A proline on a loop of this bacterial CoA-binding domain-containing protein sits in the middle of the site, where the strands and a helix of an 80-residue minibinder gather around it. Every complex described here is a predicted structure, and every effect on binding is computed from it, not measured.

Target: MLDSKTAIEWIKKHKKVAIVGLSPKDDRPSYHVGQFLMAQGFEVTPIHPAHAEILGRPAKASLAQLAPGEIDWLDLFLNPSRLMDLLPEITRLKPGMVWCQLGVVDEEFNRKVEALGVLLVSDRCPKIEWRS

Starting binder: QLLDKDYEGKVVVVPIRDEGGNYNAILIQPEKDGELDLKVAVFDSEEEFDKALEELKEKLGEDYVELKVDEVDVEDIFFN

Co-folded model of the target and the binder:
Amino acid sequence: MLDSKTAIEWIKKHKKVAIVGLSPKDDRPSYHVGQFLMAQGFEVTPIHPAHAEILGRPAKASLAQLAPGEIDWLDLFLNPSRLMDLLPEITRLKPGMVWCQLGVVDEEFNRKVEALGVLLVSDRCPKIEWRS
Amino acid sequence: QLLDKDYEGKVVVVPIRDEGGNYNAILIQPEKDGELDLKVAVFDSEEEFDKALEELKEKLGEDYVELKVDEVDVEDIFFN
Repeated sequence: MLDSKTAIEWIKKHKKVAIVGLSPKDDRPSYHVGQFLMAQGFEVTPIHPAHAEILGRPAKASLAQLAPGEIDWLDLFLNPSRLMDLLPEITRLKPGMVWCQLGVVDEEFNRKVEALGVLLVSDRCPKIEWRS
Repeated sequence: QLLDKDYEGKVVVVPIRDEGGNYNAILIQPEKDGELDLKVAVFDSEEEFDKALEELKEKLGEDYVELKVDEVDVEDIFFN
């Protein structure tokens, strides 16, 4: 697992992020993280099956709608039991990093993502870690 | 909430149609350990979308449950 300081330095240089579970509801953590990253100049692609647009950005229903190279990294607000379902698309997309948000932890998923040579952060929030 | 054990044995289908021409469906099945099996289907056309939903209704009969997107807390079932 990559340390927070190194992860933050990496994402500051790789500004295209797909946020899986970015919510249009302002009582969800993903809403505020999405706003924060947009304010830092990130090109945010929301991944949400139920909304065509979130925070002024066109959304995709799933990762299957992204092409390799279209995004630099993934920010995951998934139920941990869903993480293994993403592995085929992560293998296809080959993002530079997968960032699992607070409470989004699955050790088998983490091992398999790292085995692909993909940088991994888990159980952290880039908004919280930003000042490190 | 709406998708807990009250739908055990059912396939809950949430059709999503937007004005941009996107046609998605969320398929939700309760599993034995209280977890949900969740799938997102994306369709290239309204015709394929409508056909797929009608075929599913016919196959499942009484086990088919359709909910509107605003009747489901998508945030809770996918994202926590």

That proline is the target's Pro49, covered at first by the binder's Ile26, Val40, Phe78 and Phe79. Each design makes replacements in the current lead, initially the starting binder.

Problem: Is predicted binding better after p.Asn24Tyr, p.Leu38Glu and p.Phe79Lys, or not?

Solution: Not. It's far worse. Two binder loop residues trade grease for charge: Leu38, which lay against target Arg82, and Phe79, which nestled among target Gly21, His48, Pro49 and Leu78. Strand residue Asn24 only grazed the target. Burying lysine is plausibly costly, but no reliable pose emerges to separate the causes.

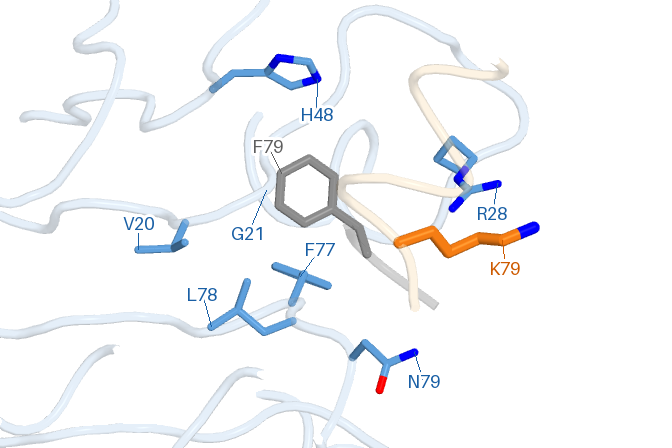
Here p.Phe79Lys is laid onto the earlier pose, with the old side chain gray, the new one orange and target residues, including Gly21, His48 and Leu78, blue. These views use one predicted model apiece and draw its polar contacts as dashes; the text goes by what most predictions agree on, which may be fewer bonds.

Problem: Would p.Glu75Lys, p.Phe79Tyr and p.Asn80Gln hurt the binder's grip?

Solution: Yes, predicted binding weakens sharply, leaving the binder's placement uncertain. Its helical Glu75 hydrogen-bonded to target Ser23 and His48, beside Lys25 and Arg28, where lysine would probably be repelled. The tail also acquires a hydroxyl on its packed ring and a longer amide at its loosely engaged tip.

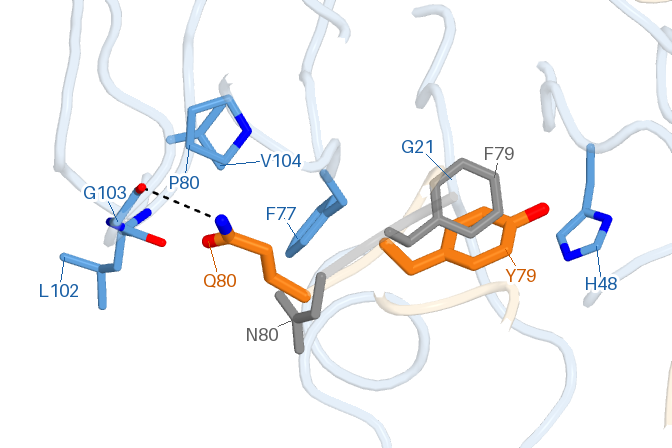
The replacements p.Phe79Tyr and p.Asn80Gln appear with target Gly21, His48, Phe77 and Val104.

Problem: What do p.Asn22Gln, p.Val40Ile and p.Asn80Lys do to binding?

Solution: They strengthen it in the model, and this becomes the current lead. Where Asn80 merely brushed the target, Lys80 forms a backbone-to-backbone hydrogen bond with target Phe77 and rests against Phe77, Gly103 and Val104. On the binder's strands, Ile40 still covers target Pro49 and Gln22 makes glancing contact. The tail changes most, though its contribution is not isolated.

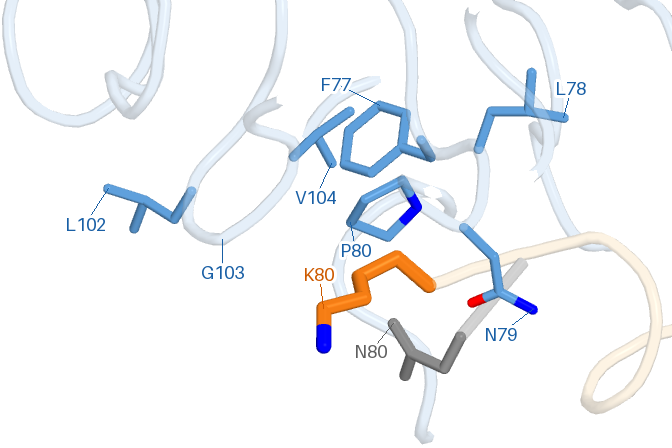
The replacement p.Asn80Lys is shown with target Phe77, Gly103 and Val104.

Problem: Is binding better after p.Ile16Tyr, p.Asp76Glu and p.Lys80Ile?

Solution: No, it is predicted to be far worse, with no dependable pose. The binder's Ile16 met target Ala50, its Asp76 formed a salt bridge with target Arg28, and Lys80 held the tail down. A bulkier strand residue, a longer acid or a branched tip could each disturb the fit.

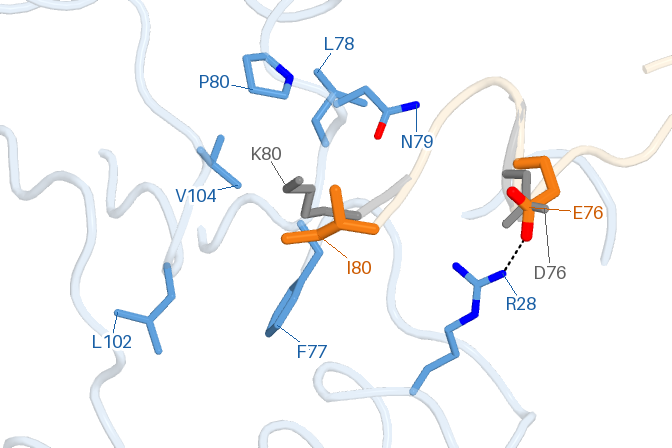
Target Arg28, Phe77 and Val104 accompany p.Lys80Ile and p.Asp76Glu.

Problem: Would p.Pro30Ile and p.Glu75Asp loosen the binder's hold?

Solution: No, predicted binding holds steady, and the current lead stays. The shorter Asp75 keeps the hydrogen bonds to target Ser23 and His48 and adds a salt bridge to Lys25, so either acid seems to suit this spot. Contacts elsewhere come and go, while binder loop position 30 remains off the interface.

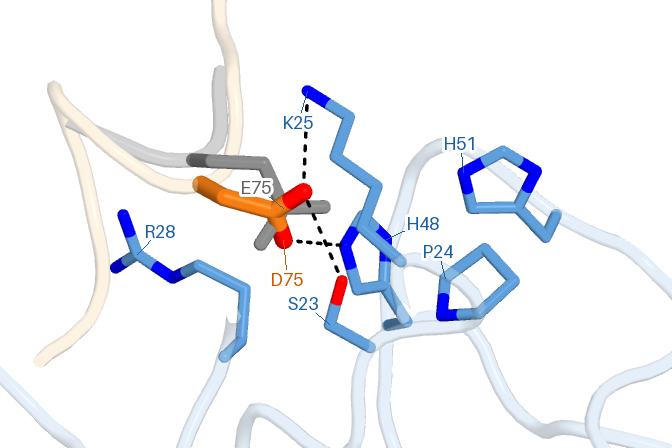
The replacement p.Glu75Asp is drawn with target Ser23, Lys25, Arg28 and His48.

Problem: What do p.Val42Phe and p.Asp73Asn do to binding?

Solution: Nothing notable in the prediction, so neither is kept. The larger strand residue Phe42 reaches target Ala64 as well as Gln65. Binder loop position 73 gives up a faint touch on target Arg28, and binder Glu75 loses its hydrogen bond to target Ser23.

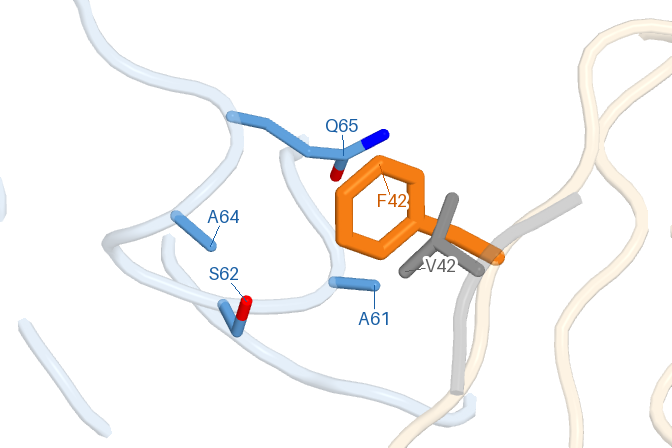
Target Ala64 and Gln65 are shown beside p.Val42Phe.

Problem: Is binding better after p.Gln22Phe and p.Leu38Met, or not?

Solution: Not better; the computed binding is about the same, and the current lead stands. The binder's Phe22 settles against target Pro49, His51, Ala52 and Ala61, while Met38 mostly withdraws from target Arg82. Gain and loss may cancel.

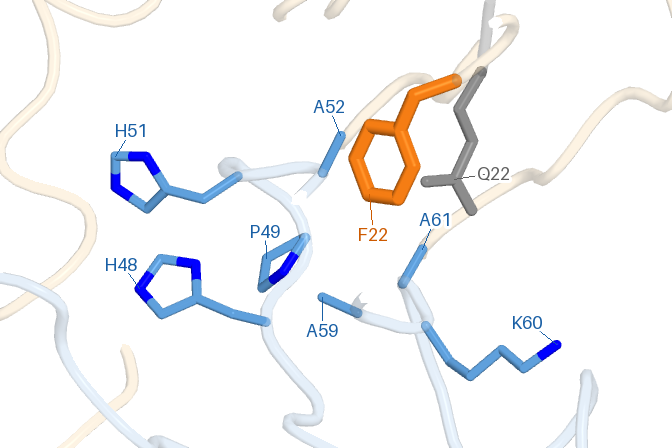
The replacement p.Gln22Phe appears with target Pro49, His51, Ala52 and Ala61.

Problem: Would p.Gln22Tyr and p.Phe78Asn hurt the grip?

Solution: Yes, they are expected to weaken it. Binder Tyr22 turns a light touch into hydrogen bonds with the target backbone at His48, Pro49 and His51. However, helix residue Asn78 keeps only its backbone bond to target Asn79 and no longer covers Pro49. Losing that nonpolar cover, along with binder Lys80's packing against target Phe77, may outweigh the new bonds.

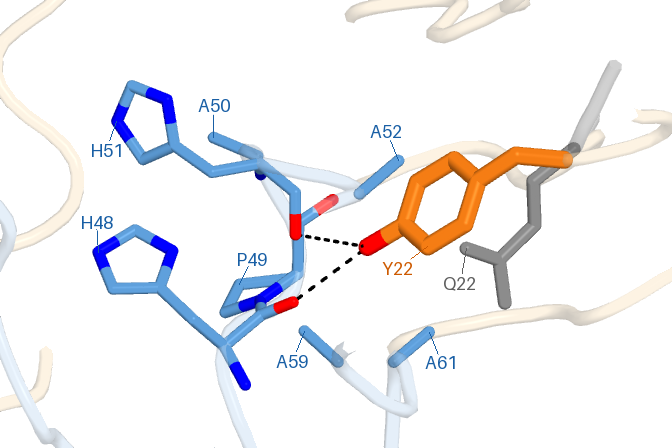
Target His48, Pro49, His51 and Ala52 are drawn around p.Gln22Tyr.

Problem: What do p.Asp6Lys and p.Asp18Leu do to binding?

Solution: They greatly strengthen predicted binding, and both enter the current lead. On the binder's first strand, Asp18 reached only target Ala52, whereas Leu18 lies along Ala50, His51 and Ala52. Leucine probably suits these alanines better than a carboxylate that prefers water. Binder loop position 6 makes no lasting contact either way, though its charge reversal could contribute.

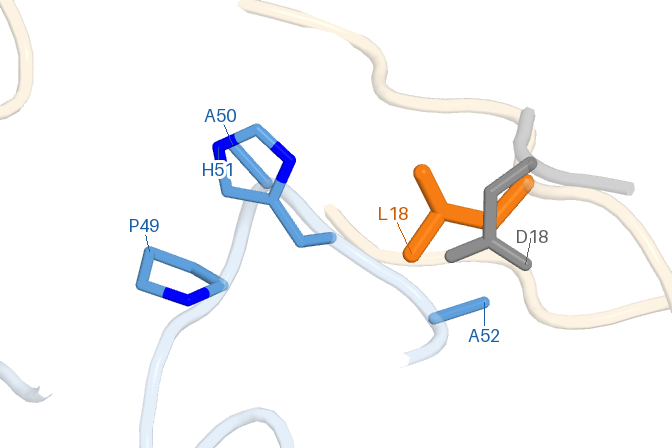
The replacement p.Asp18Leu is shown with target Ala50, His51 and Ala52.

Problem: Is binding better after p.Glu19Gln, p.Phe79Trp and p.Lys80Glu?

Solution: No, it is far worse in the model. Binder Trp79 retains the old ring's neighbours and adds target Phe77, but Glu80 abandons the tip's hold on target Phe77, Gly103 and Val104. Binder Asp76 also loses its salt bridge to target Arg28, while binder position 19 stays peripheral. Either the larger ring or the reversed charge might dislodge the tail.

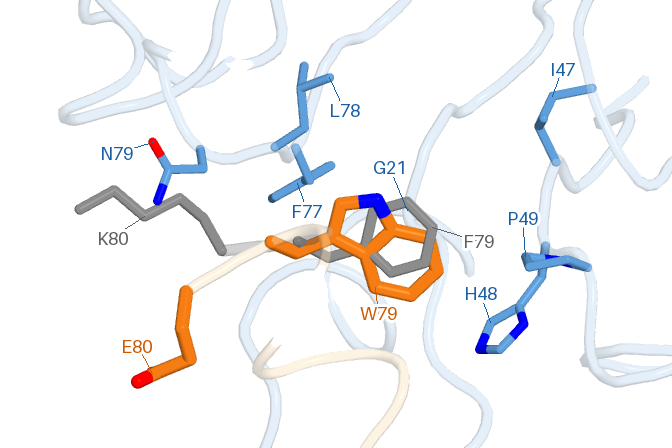
Target His48, Phe77, Leu78 and Asn79 accompany p.Phe79Trp and p.Lys80Glu.

Problem: Would p.Leu38Val, p.Leu67Lys and p.Lys68Asn weaken the binder's hold?

Solution: Yes, the predicted loss is large. The shorter Val38 only skims target Arg82, and the binder's strands lose packing against target Pro49, Ala52 and Gln65. Binder positions 67 and 68 have no steady contacts to explain this, although lysine in place of a strand leucine might unsettle the fold.

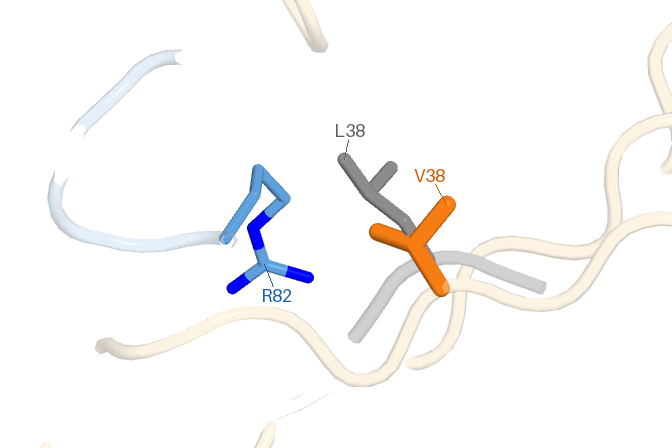
The replacement p.Leu38Val is drawn beside target Arg82.

Problem: What do p.Ile40Val and p.Asp76Ser do to binding?

Solution: Little; modelled binding holds steady, and neither is carried forward. Binder Val40 still meets target Pro49 and adds Ala61. Binder Ser76 forfeits the salt bridge to target Arg28, but the tail's backbone now hydrogen-bonds to that arginine, perhaps compensating.

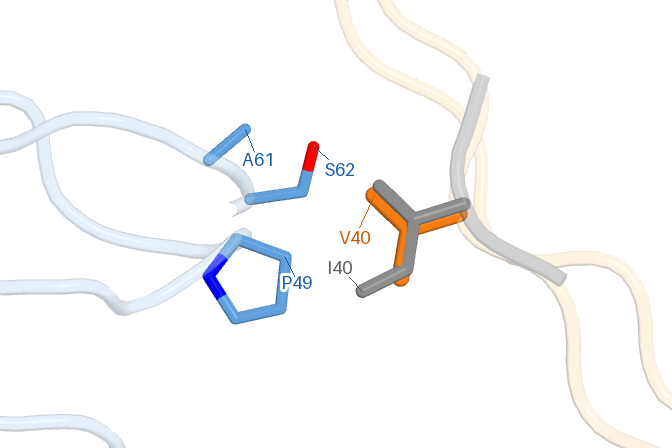
Target Pro49, Ala61 and Ser62 appear with p.Ile40Val.

Problem: Is binding better after p.Leu38Pro and p.Phe78Leu, or not?

Solution: Better, yes, by prediction, and this becomes the current lead. Binder Pro38 preserves the contact with target Arg82. Binder Leu78 leans on target Pro49, where its predecessor's main link was a backbone bond to target Asn79. Binder Lys39 gains a salt bridge to target Asp85, though binder Asp37 also approaches that acid. Proline may reshape the loop favorably.

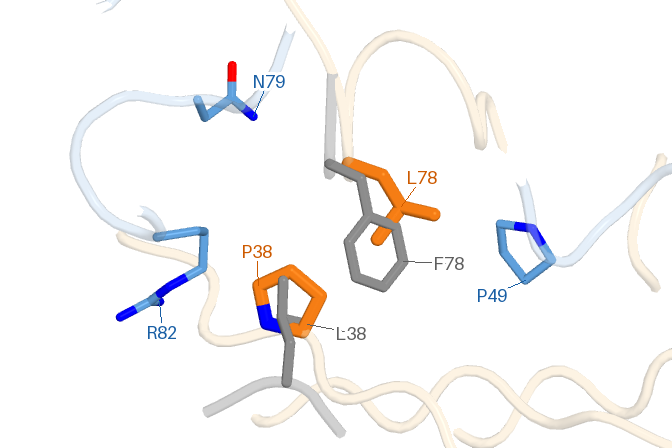
The replacements p.Phe78Leu and p.Leu38Pro are shown with target Pro49, Asn79 and Arg82.

Problem: Would p.Lys39Met, p.Glu75Arg and p.Phe79Tyr hurt the grip?

Solution: Yes, computed binding falls steeply. Binder Met39 cannot form the salt bridge to target Asp85, and binder Arg75 loses all the acid's contacts, including target Ser23 and His48. Of the old ring's pocket, binder Tyr79 retains only target Leu78. Any of these losses could matter.

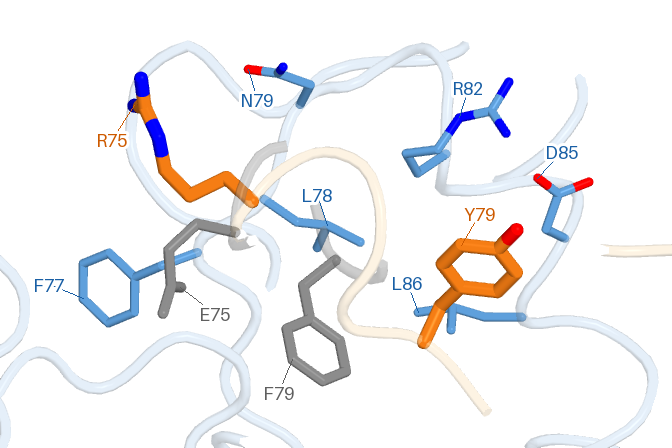
With the old binder laid onto the new pose, p.Phe79Tyr and p.Glu75Arg appear with target Phe77, Leu78, Arg82 and Asp85.

Problem: What do p.Gln22Asn, p.Asp37Ser and p.Glu75Asp do to binding?

Solution: They strengthen predicted binding, and all join the current lead. Binder Asp75 keeps the bonds to target Ser23 and His48 and, together with binder Asp73, pairs with target Lys25. Binder Ser37 sacrifices a salt bridge to target Arg82 but removes a like charge near Asp85, while binder Asn22 drops out of contact. Since p.Glu75Asp earlier appeared in a neutral design, the gain may depend on its company.

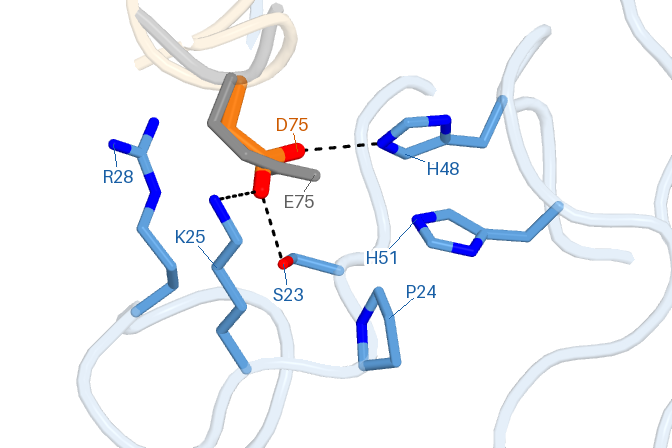
Target Ser23, Lys25, Arg28 and His48 surround p.Glu75Asp.

Problem: Is binding better after p.Leu18His, p.Asp76His and p.Lys80Ile?

Solution: No, it is predicted to be worse. Binder His18 keeps leucine's neighbours and adds a hydrogen bond to the backbone of target Pro49. But His76 swaps the salt bridge with target Arg28 for a hydrogen bond and packing, and binder Ile80, despite keeping its backbone bonds, no longer reaches target Leu78 or Gly103. Poorer charge pairing and tail packing are plausible causes.

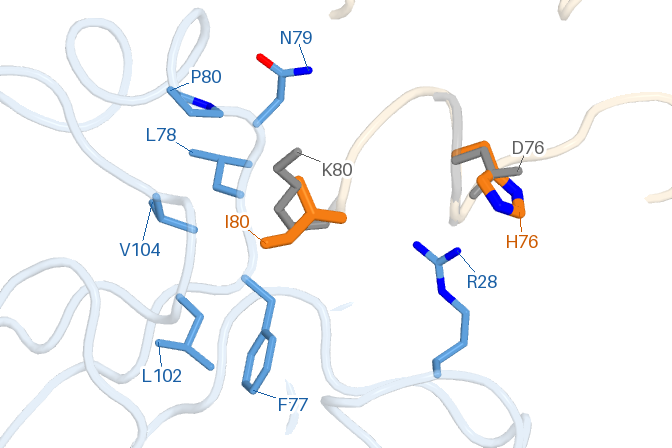
The replacements p.Lys80Ile and p.Asp76His are drawn with target Arg28, Phe77 and Val104.

The best design overall, predicted to bind far better than the start and with a confidently modelled interface, carries p.Asp6Lys, p.Asp18Leu, p.Asp37Ser, p.Leu38Pro, p.Val40Ile, p.Glu75Asp, p.Phe78Leu and p.Asn80Lys. Position 22 is back to asparagine.

Final binder: QLLDKKYEGKVVVVPIRLEGGNYNAILIQPEKDGELSPKIAVFDSEEEFDKALEELKEKLGEDYVELKVDEVDVDDILFK

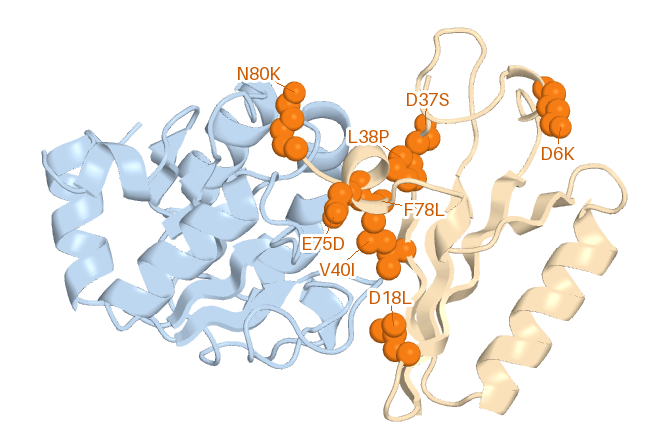
The whole final complex shows the target in pale blue and the binder in pale orange, with side chains that differ from the start as orange spheres.

The predictions favor a nonpolar cover over the target's loop from Pro49 to Ala52, supplied by binder Ile16, Leu18, Ile26, isoleucine or valine at 40, and leucine or phenylalanine at 78. They favor an acid at binder position 75, facing target Ser23, Lys25 and His48, and a tail with Phe79 in the pocket by target Gly21 and Leu78, followed by Lys80 along target Phe77, Gly103 and Val104. Salt bridges from binder Lys39, Asp73 and Asp76 line the edges, though the last appears dispensable.

Designs with aromatic rings added at binder positions 22 or 42 bring no predicted gain. The choices to avoid, each seen only alongside other replacements, are a positive charge at 75, a small polar residue at 78, lysine, tyrosine or tryptophan at 79, and isoleucine or glutamate at 80.